Interviewer: Which surface of the target does the binder cover?

Designer: A face built mostly of strands and edged by helix and loop, on the UPF0235 protein EUV02_08875 from Alphaproteobacteria. Every structure and outcome here is computed, and none comes from an affinity measurement.

Interviewer: The target sequence is: MTAWSMHAGSIRLAVRVSPRGGRNAVEGLREDAAGTQHLVVRVSAAPVDGEANEAVESTVAKWLGIKPRMVEIISGETARVKLLRIDGDPVALSRKLQSLTATEVAA

The starting antibody Fv is: VH: QVQLQQSGTELMRPGASVKISCKAFGYTSRDYFMNWMKQRPGQGLDWIGYIDPKSAATTNNRKFKGKATLTVDRSSSTAYMELSSLTSEDSAVYYCARSRRRTGLFEYWGQGTLVTVSA VL: DIVLTQSPTYLAVSLGQRATISCRASESLSEFGVNFLHWYQQKPGQPPKLLIYRASNLESGIPARFSGSGSRTDFTLTINPVETDDVATYYCQQYFEEPWTFGSGTKLEIK

Numbering runs sequentially along each chain. H: and L: mark the binder's heavy and light chains, and unprefixed residues are the target's. What does the swap H:R102L do?

Designer: H:Arg102, in CDR-H3, forms a salt bridge with Asp87 but lies against the similarly charged Arg85. The mutant scores below the start. Leucine rests on Glu72 and Arg85, and L:Glu98 pairs with Arg85, but a greasy side chain probably suits this charged patch poorly.

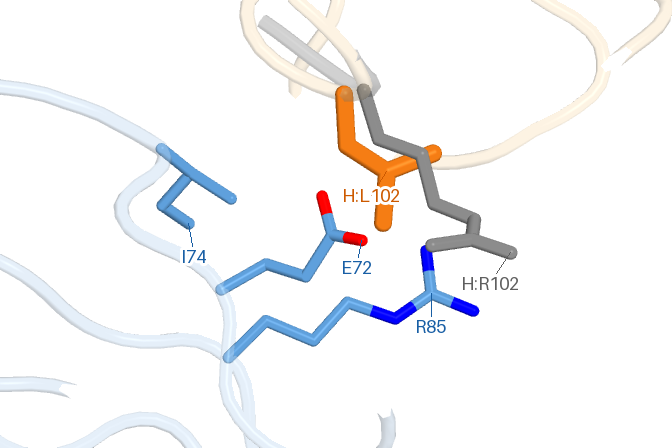
H:R102L beside Glu72, Ile74 and Arg85, with the old side chain gray, the new one orange and target residues blue. The close-ups each come from a single predicted structure, whose polar contacts are dashed; a bond that most other predictions lack is treated as absent in the text.

Interviewer: And H:R101G?

Designer: H:Arg101 leans on Glu72. The swap is predicted to be harmless but brings no gain. Glycine only grazes Glu72, though new links may compensate: H:Arg100 to the Ile73 backbone, and L:Glu98 to Arg85.

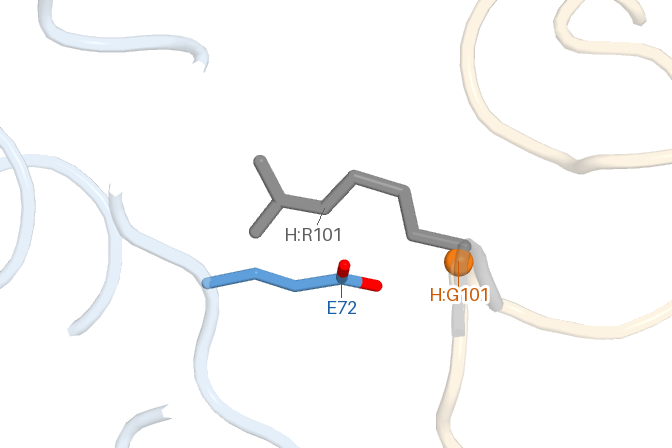
H:R101G near Glu72.

Interviewer: What about H:R102G with L:E31Y?

Designer: Besides H:Arg102, this replaces L:Glu31 of CDR-L1, which hydrogen-bonds to Ser5 and His7 and pairs with Arg12. The calculation strongly disfavors the mutant and finds no reliable pose. Tyrosine cannot form that salt bridge, but this mutant cannot separate the swaps.

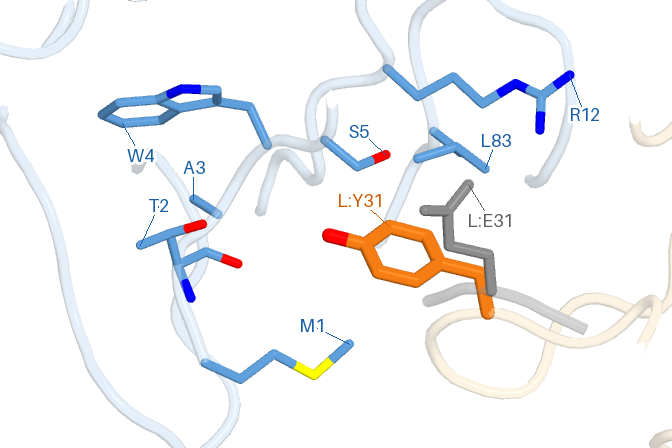
L:E31Y laid onto the earlier pose, near Ser5 and Arg12.

Interviewer: What happens with L:F32I?

Designer: L:Phe32 nestles among Met1, Ala3, Trp4, Ser5, Arg12, Ala14 and Leu83. The swap is predicted to diminish binding sharply, leaving the docking uncertain. Branched isoleucine probably cannot cover the same area as a flat ring.

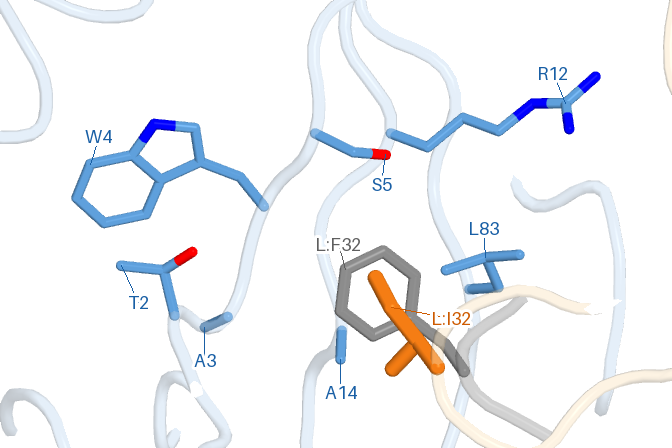
L:F32I among Trp4, Arg12, Ala14 and Leu83.

Interviewer: And H:R102G alone?

Designer: Again the arginine between Arg85 and Asp87 goes. This scores above the start and becomes the running best. Glycine's backbone hydrogen-bonds to Glu72, L:Tyr95 makes a backbone hydrogen bond with Arg12, and L:Glu97 reaches His7. Relieving repulsion without adding leucine's greasy bulk may let the loop settle. That points to L:E31Y as the trouble in the earlier pair.

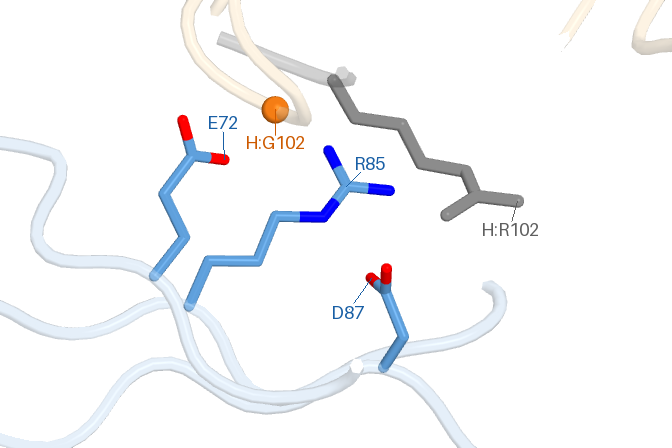
H:R102G near Glu72, Arg85 and Asp87.

Interviewer: From there, what do H:R100H and H:R101G do together?

Designer: H:Arg100 now pairs with Glu72, while H:Arg101 contacts Glu72, the Arg69 backbone and Asp87. The mutant falls far below the running best, with no dependable pose. Stripping both positive charges from beside these acids is a plausible cause.

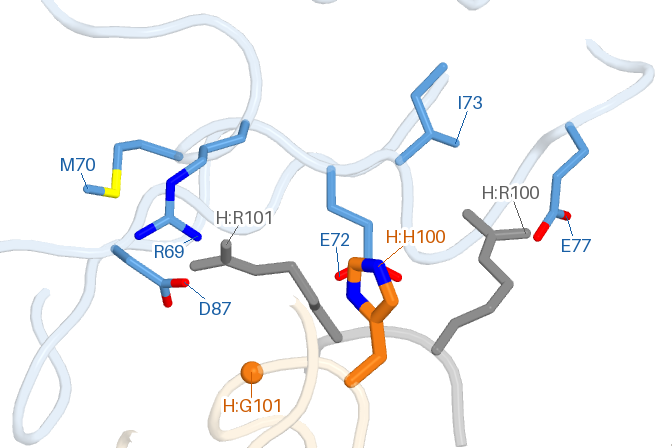
H:R100H and H:R101G near Arg69, Glu72, Glu77 and Asp87.

Interviewer: Suppose only H:R101G is made.

Designer: The arginine bridging to Asp87 goes, and this time the swap is predicted to be harmful. Glycine scarcely reaches Glu72 or Asp87, although H:Arg100 settles against Glu72. H:Arg101 does more here than in the start, which likely explains why it is now missed.

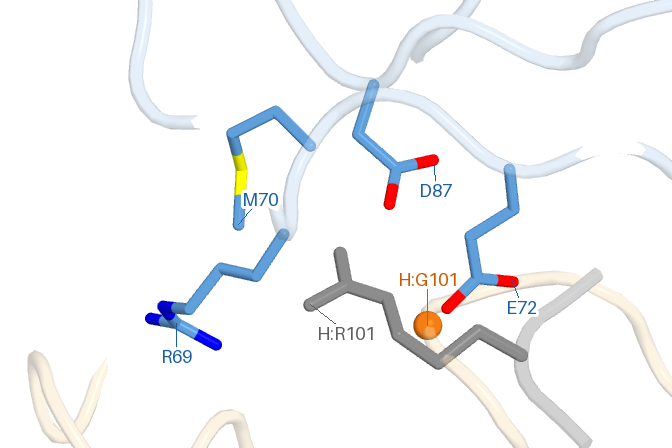
H:R101G near Arg69, Glu72 and Asp87.

Interviewer: How about L:F32S with L:E97Y?

Designer: L:Phe32 covers the patch around Trp4 and Leu83, and L:Glu97, in CDR-L3, touches and hydrogen-bonds to His7. The pair is heavily disfavored, and no clear pose emerges. Tiny serine would leave the ring's site bare, though either swap could contribute.

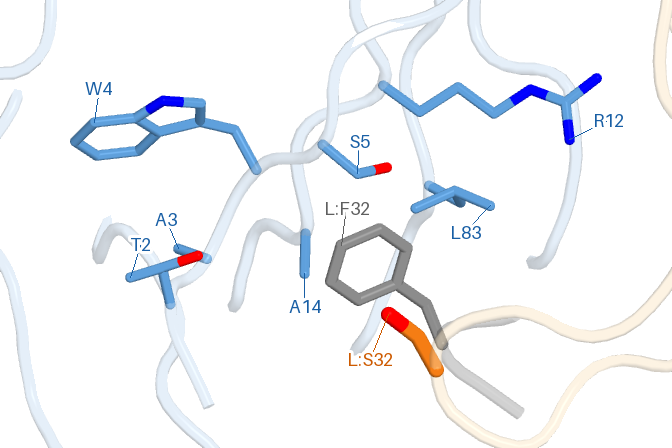
L:F32S among Trp4, Arg12, Ala14 and Leu83.

Interviewer: What of H:Y50A with H:D52G?

Designer: In CDR-H2, H:Tyr50 brushes Arg85 and H:Asp52 forms a salt bridge with Arg69. The mutant scores level with the running best, which stays. Neither new residue keeps a steady contact, but H:Arg30 pairs with Glu57 and Glu72, perhaps offsetting the loss.

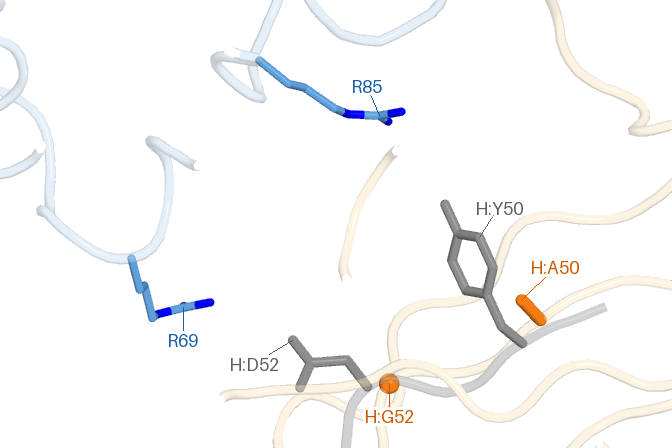
H:Y50A and H:D52G near Arg69 and Arg85.

Interviewer: And L:V34S with L:F96Q?

Designer: L:Val34 sits on Ser75 and Leu83, while L:Phe96 lies against His7 and bonds to Arg12 through its backbone. Together the swaps are predicted to diminish binding. Serine hydrogen-bonds to Ser75 and glutamine to Arg12, but L:Glu97 stops packing against His7 and L:Glu98 loses its salt bridge with Arg85. The polar contacts apparently cannot repay the lost packing.

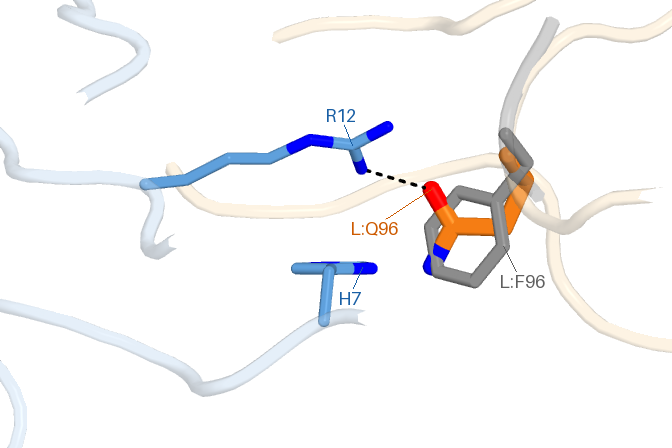
L:F96Q beside His7 and Arg12.

Interviewer: What does L:S56T change?

Designer: L:Ser56, in CDR-L2, has no lasting target contact. The swap is predicted to be harmless and is not kept. Threonine also stays clear, so its extra methyl probably has nothing to touch.

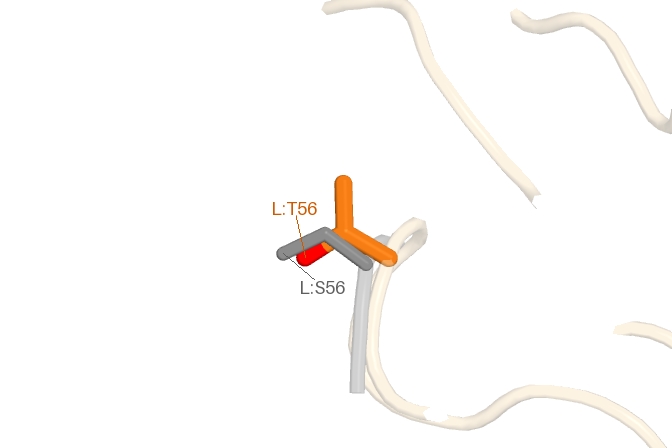
L:S56T, with no target residue close enough to draw.

Interviewer: And H:R100I?

Designer: H:Arg100 makes the salt bridge with Glu72. Replacing it is predicted to be very harmful, and the pose becomes unreliable. Isoleucine offers neither charge nor hydrogen bonds, which this acidic stretch seems to need.

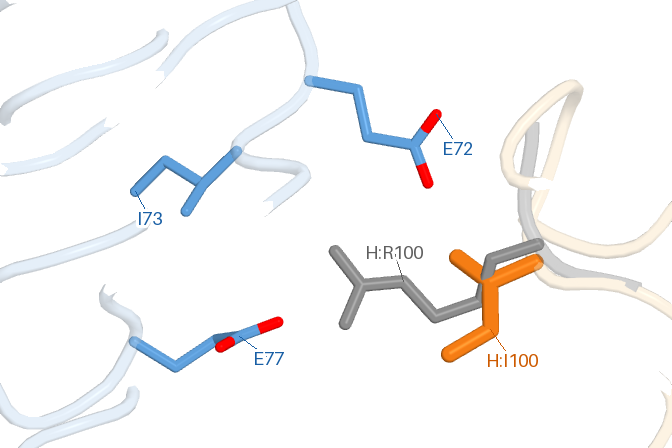
H:R100I laid onto the earlier pose, near Glu72, Ile73 and Glu77.

Interviewer: What about L:E97G?

Designer: L:Glu97 holds the hydrogen bond to His7. The calculation is indifferent, so the running best stands. Glycine makes no steady contact, suggesting that bond is dispensable.

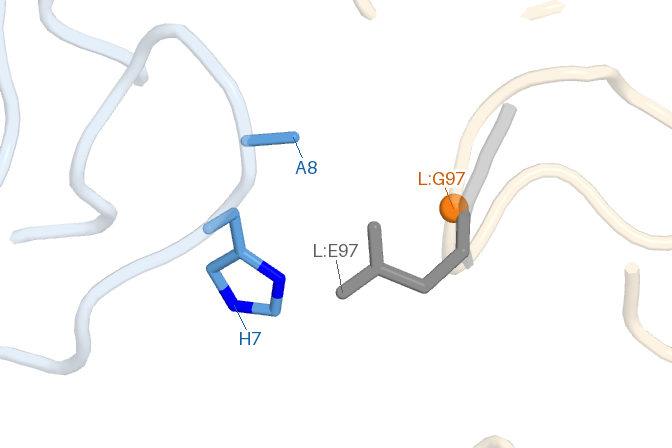
L:E97G near His7 and Ala8.

Interviewer: And L:E97Y on its own?

Designer: The same glutamate leaves His7, and the mutant scores below the running best. Tyrosine lies against His7 without the hydrogen bond. Since glycine is tolerated, bulk is the likelier problem. The drop is smaller than with L:F32S alongside, which implicates that swap too.

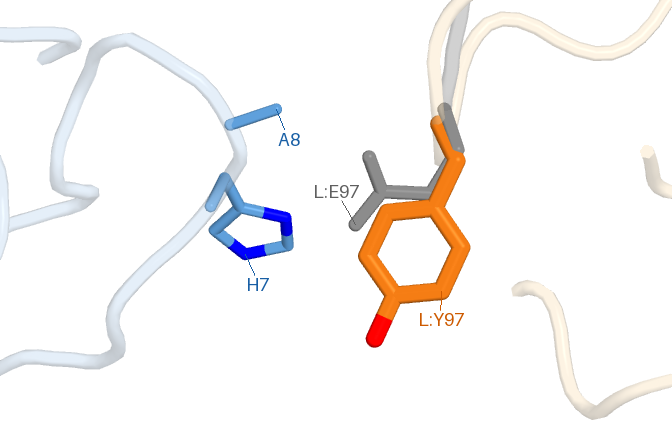
L:E97Y near His7 and Ala8.

Interviewer: How does L:F32I behave in the running best?

Designer: The ring still spans the patch from Ala3 to Leu83. Once more the calculation strongly disfavors isoleucine and yields no trustworthy pose. Being hydrophobic is apparently not enough here.

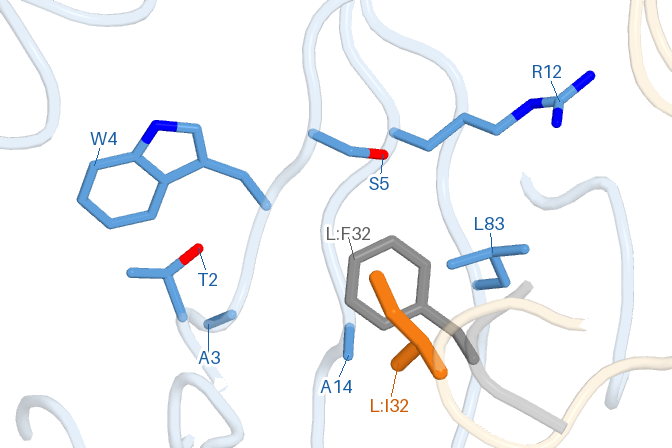
L:F32I among Ala3, Trp4, Arg12 and Leu83.

Interviewer: What about H:L105R?

Designer: H:Leu105, in CDR-H3, makes no steady target contact. The swap is predicted to boost binding and joins the running best. Arginine makes no steady contact either, so the contacts do not explain the gain.

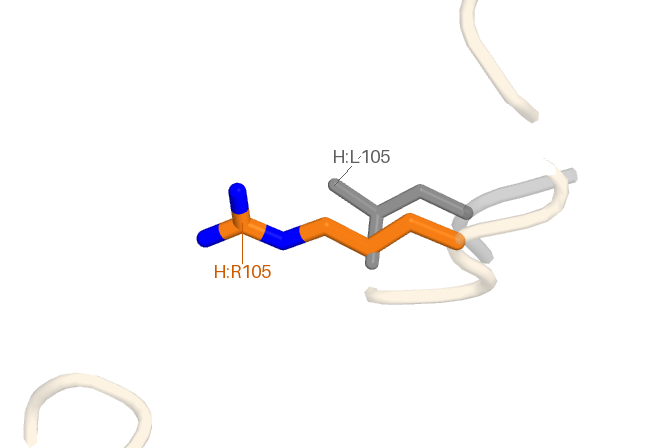
H:L105R, with no target residue within drawing range.

Interviewer: And L:E31H with L:F96V?

Designer: L:Glu31 links Ser5, His7 and Arg12, and L:Phe96 also engages His7 and Arg12. The mutant scores far below the running best, with no convincing pose. Losing the acid beside Arg12 fits the L:E31Y result, but the smaller valine may share the blame.

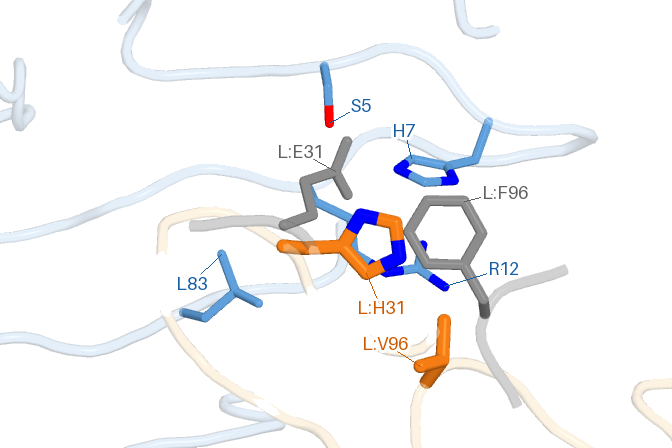
L:E31H and L:F96V near Ser5, His7 and Arg12.

Interviewer: What comes of H:D31K with H:G102H?

Designer: H:Asp31, in CDR-H1, has no steady partner, and H:Gly102 bonds to Glu72 through its backbone. The pair is predicted to be helpful and is kept. Lysine forms a salt bridge with Glu54. Histidine retains the backbone bond, and both touches and hydrogen-bonds to Glu72 and Arg85. Polar yet largely uncharged, it may fit where arginine repels and leucine cannot bond.

Elsewhere, L:Arg54 gains a hydrogen bond to Ser75, H:Arg100 loses its salt bridge with Glu72, and H:Arg101 lets go of Met70 and Asp87. Neither swap can be credited alone.

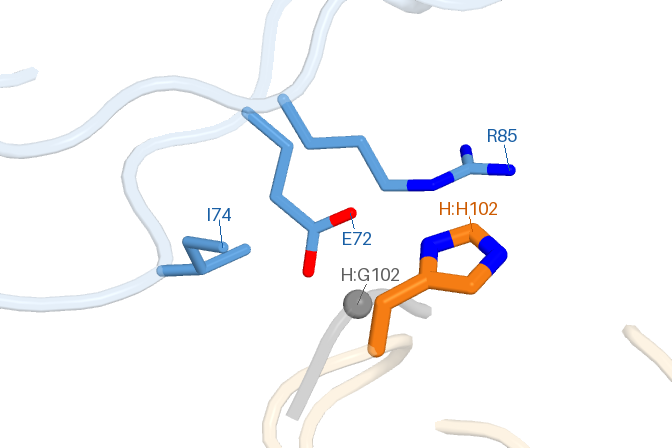
H:G102H beside Glu72, Ile74 and Arg85.

Interviewer: Which design is best overall?

Designer: That one, which carries H:D31K, H:R102H and H:L105R relative to the start. It scores far above the start, with a confidently predicted interface. Its sequence is: VH: QVQLQQSGTELMRPGASVKISCKAFGYTSRKYFMNWMKQRPGQGLDWIGYIDPKSAATTNNRKFKGKATLTVDRSSSTAYMELSSLTSEDSAVYYCARSRRHTGRFEYWGQGTLVTVSA VL: DIVLTQSPTYLAVSLGQRATISCRASESLSEFGVNFLHWYQQKPGQPPKLLIYRASNLESGIPARFSGSGSRTDFTLTINPVETDDVATYYCQQYFEEPWTFGSGTKLEIK

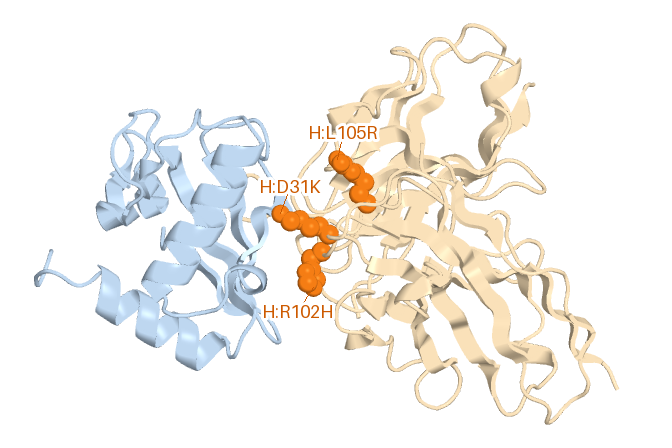
The final complex, with the target pale blue, the binder pale orange and side chains that differ from the start as orange spheres.

Interviewer: So what does this target want from a binder?

Designer: On the light chain, the predictions favor a broad aromatic ring at L:Phe32 and, judging from paired swaps, an acid at L:Glu31 facing Arg12 and nonpolar packing from L:Val34 and L:Phe96. L:Phe36 also covers Ile74 and Leu83, though no mutant tests it.

On the heavy chain, they favor long, positive side chains at H:Arg100 and H:Arg101, which end up paired with Glu77 and Glu72. At H:102 they prefer glycine, or histidine together with H:Lys31 facing Glu54. H:Arg105 is favored for reasons that remain unclear.

They argue against arginine or leucine at H:102, tyrosine at L:97, shrinking the ring at L:Phe32, and removing the charge of H:Arg100.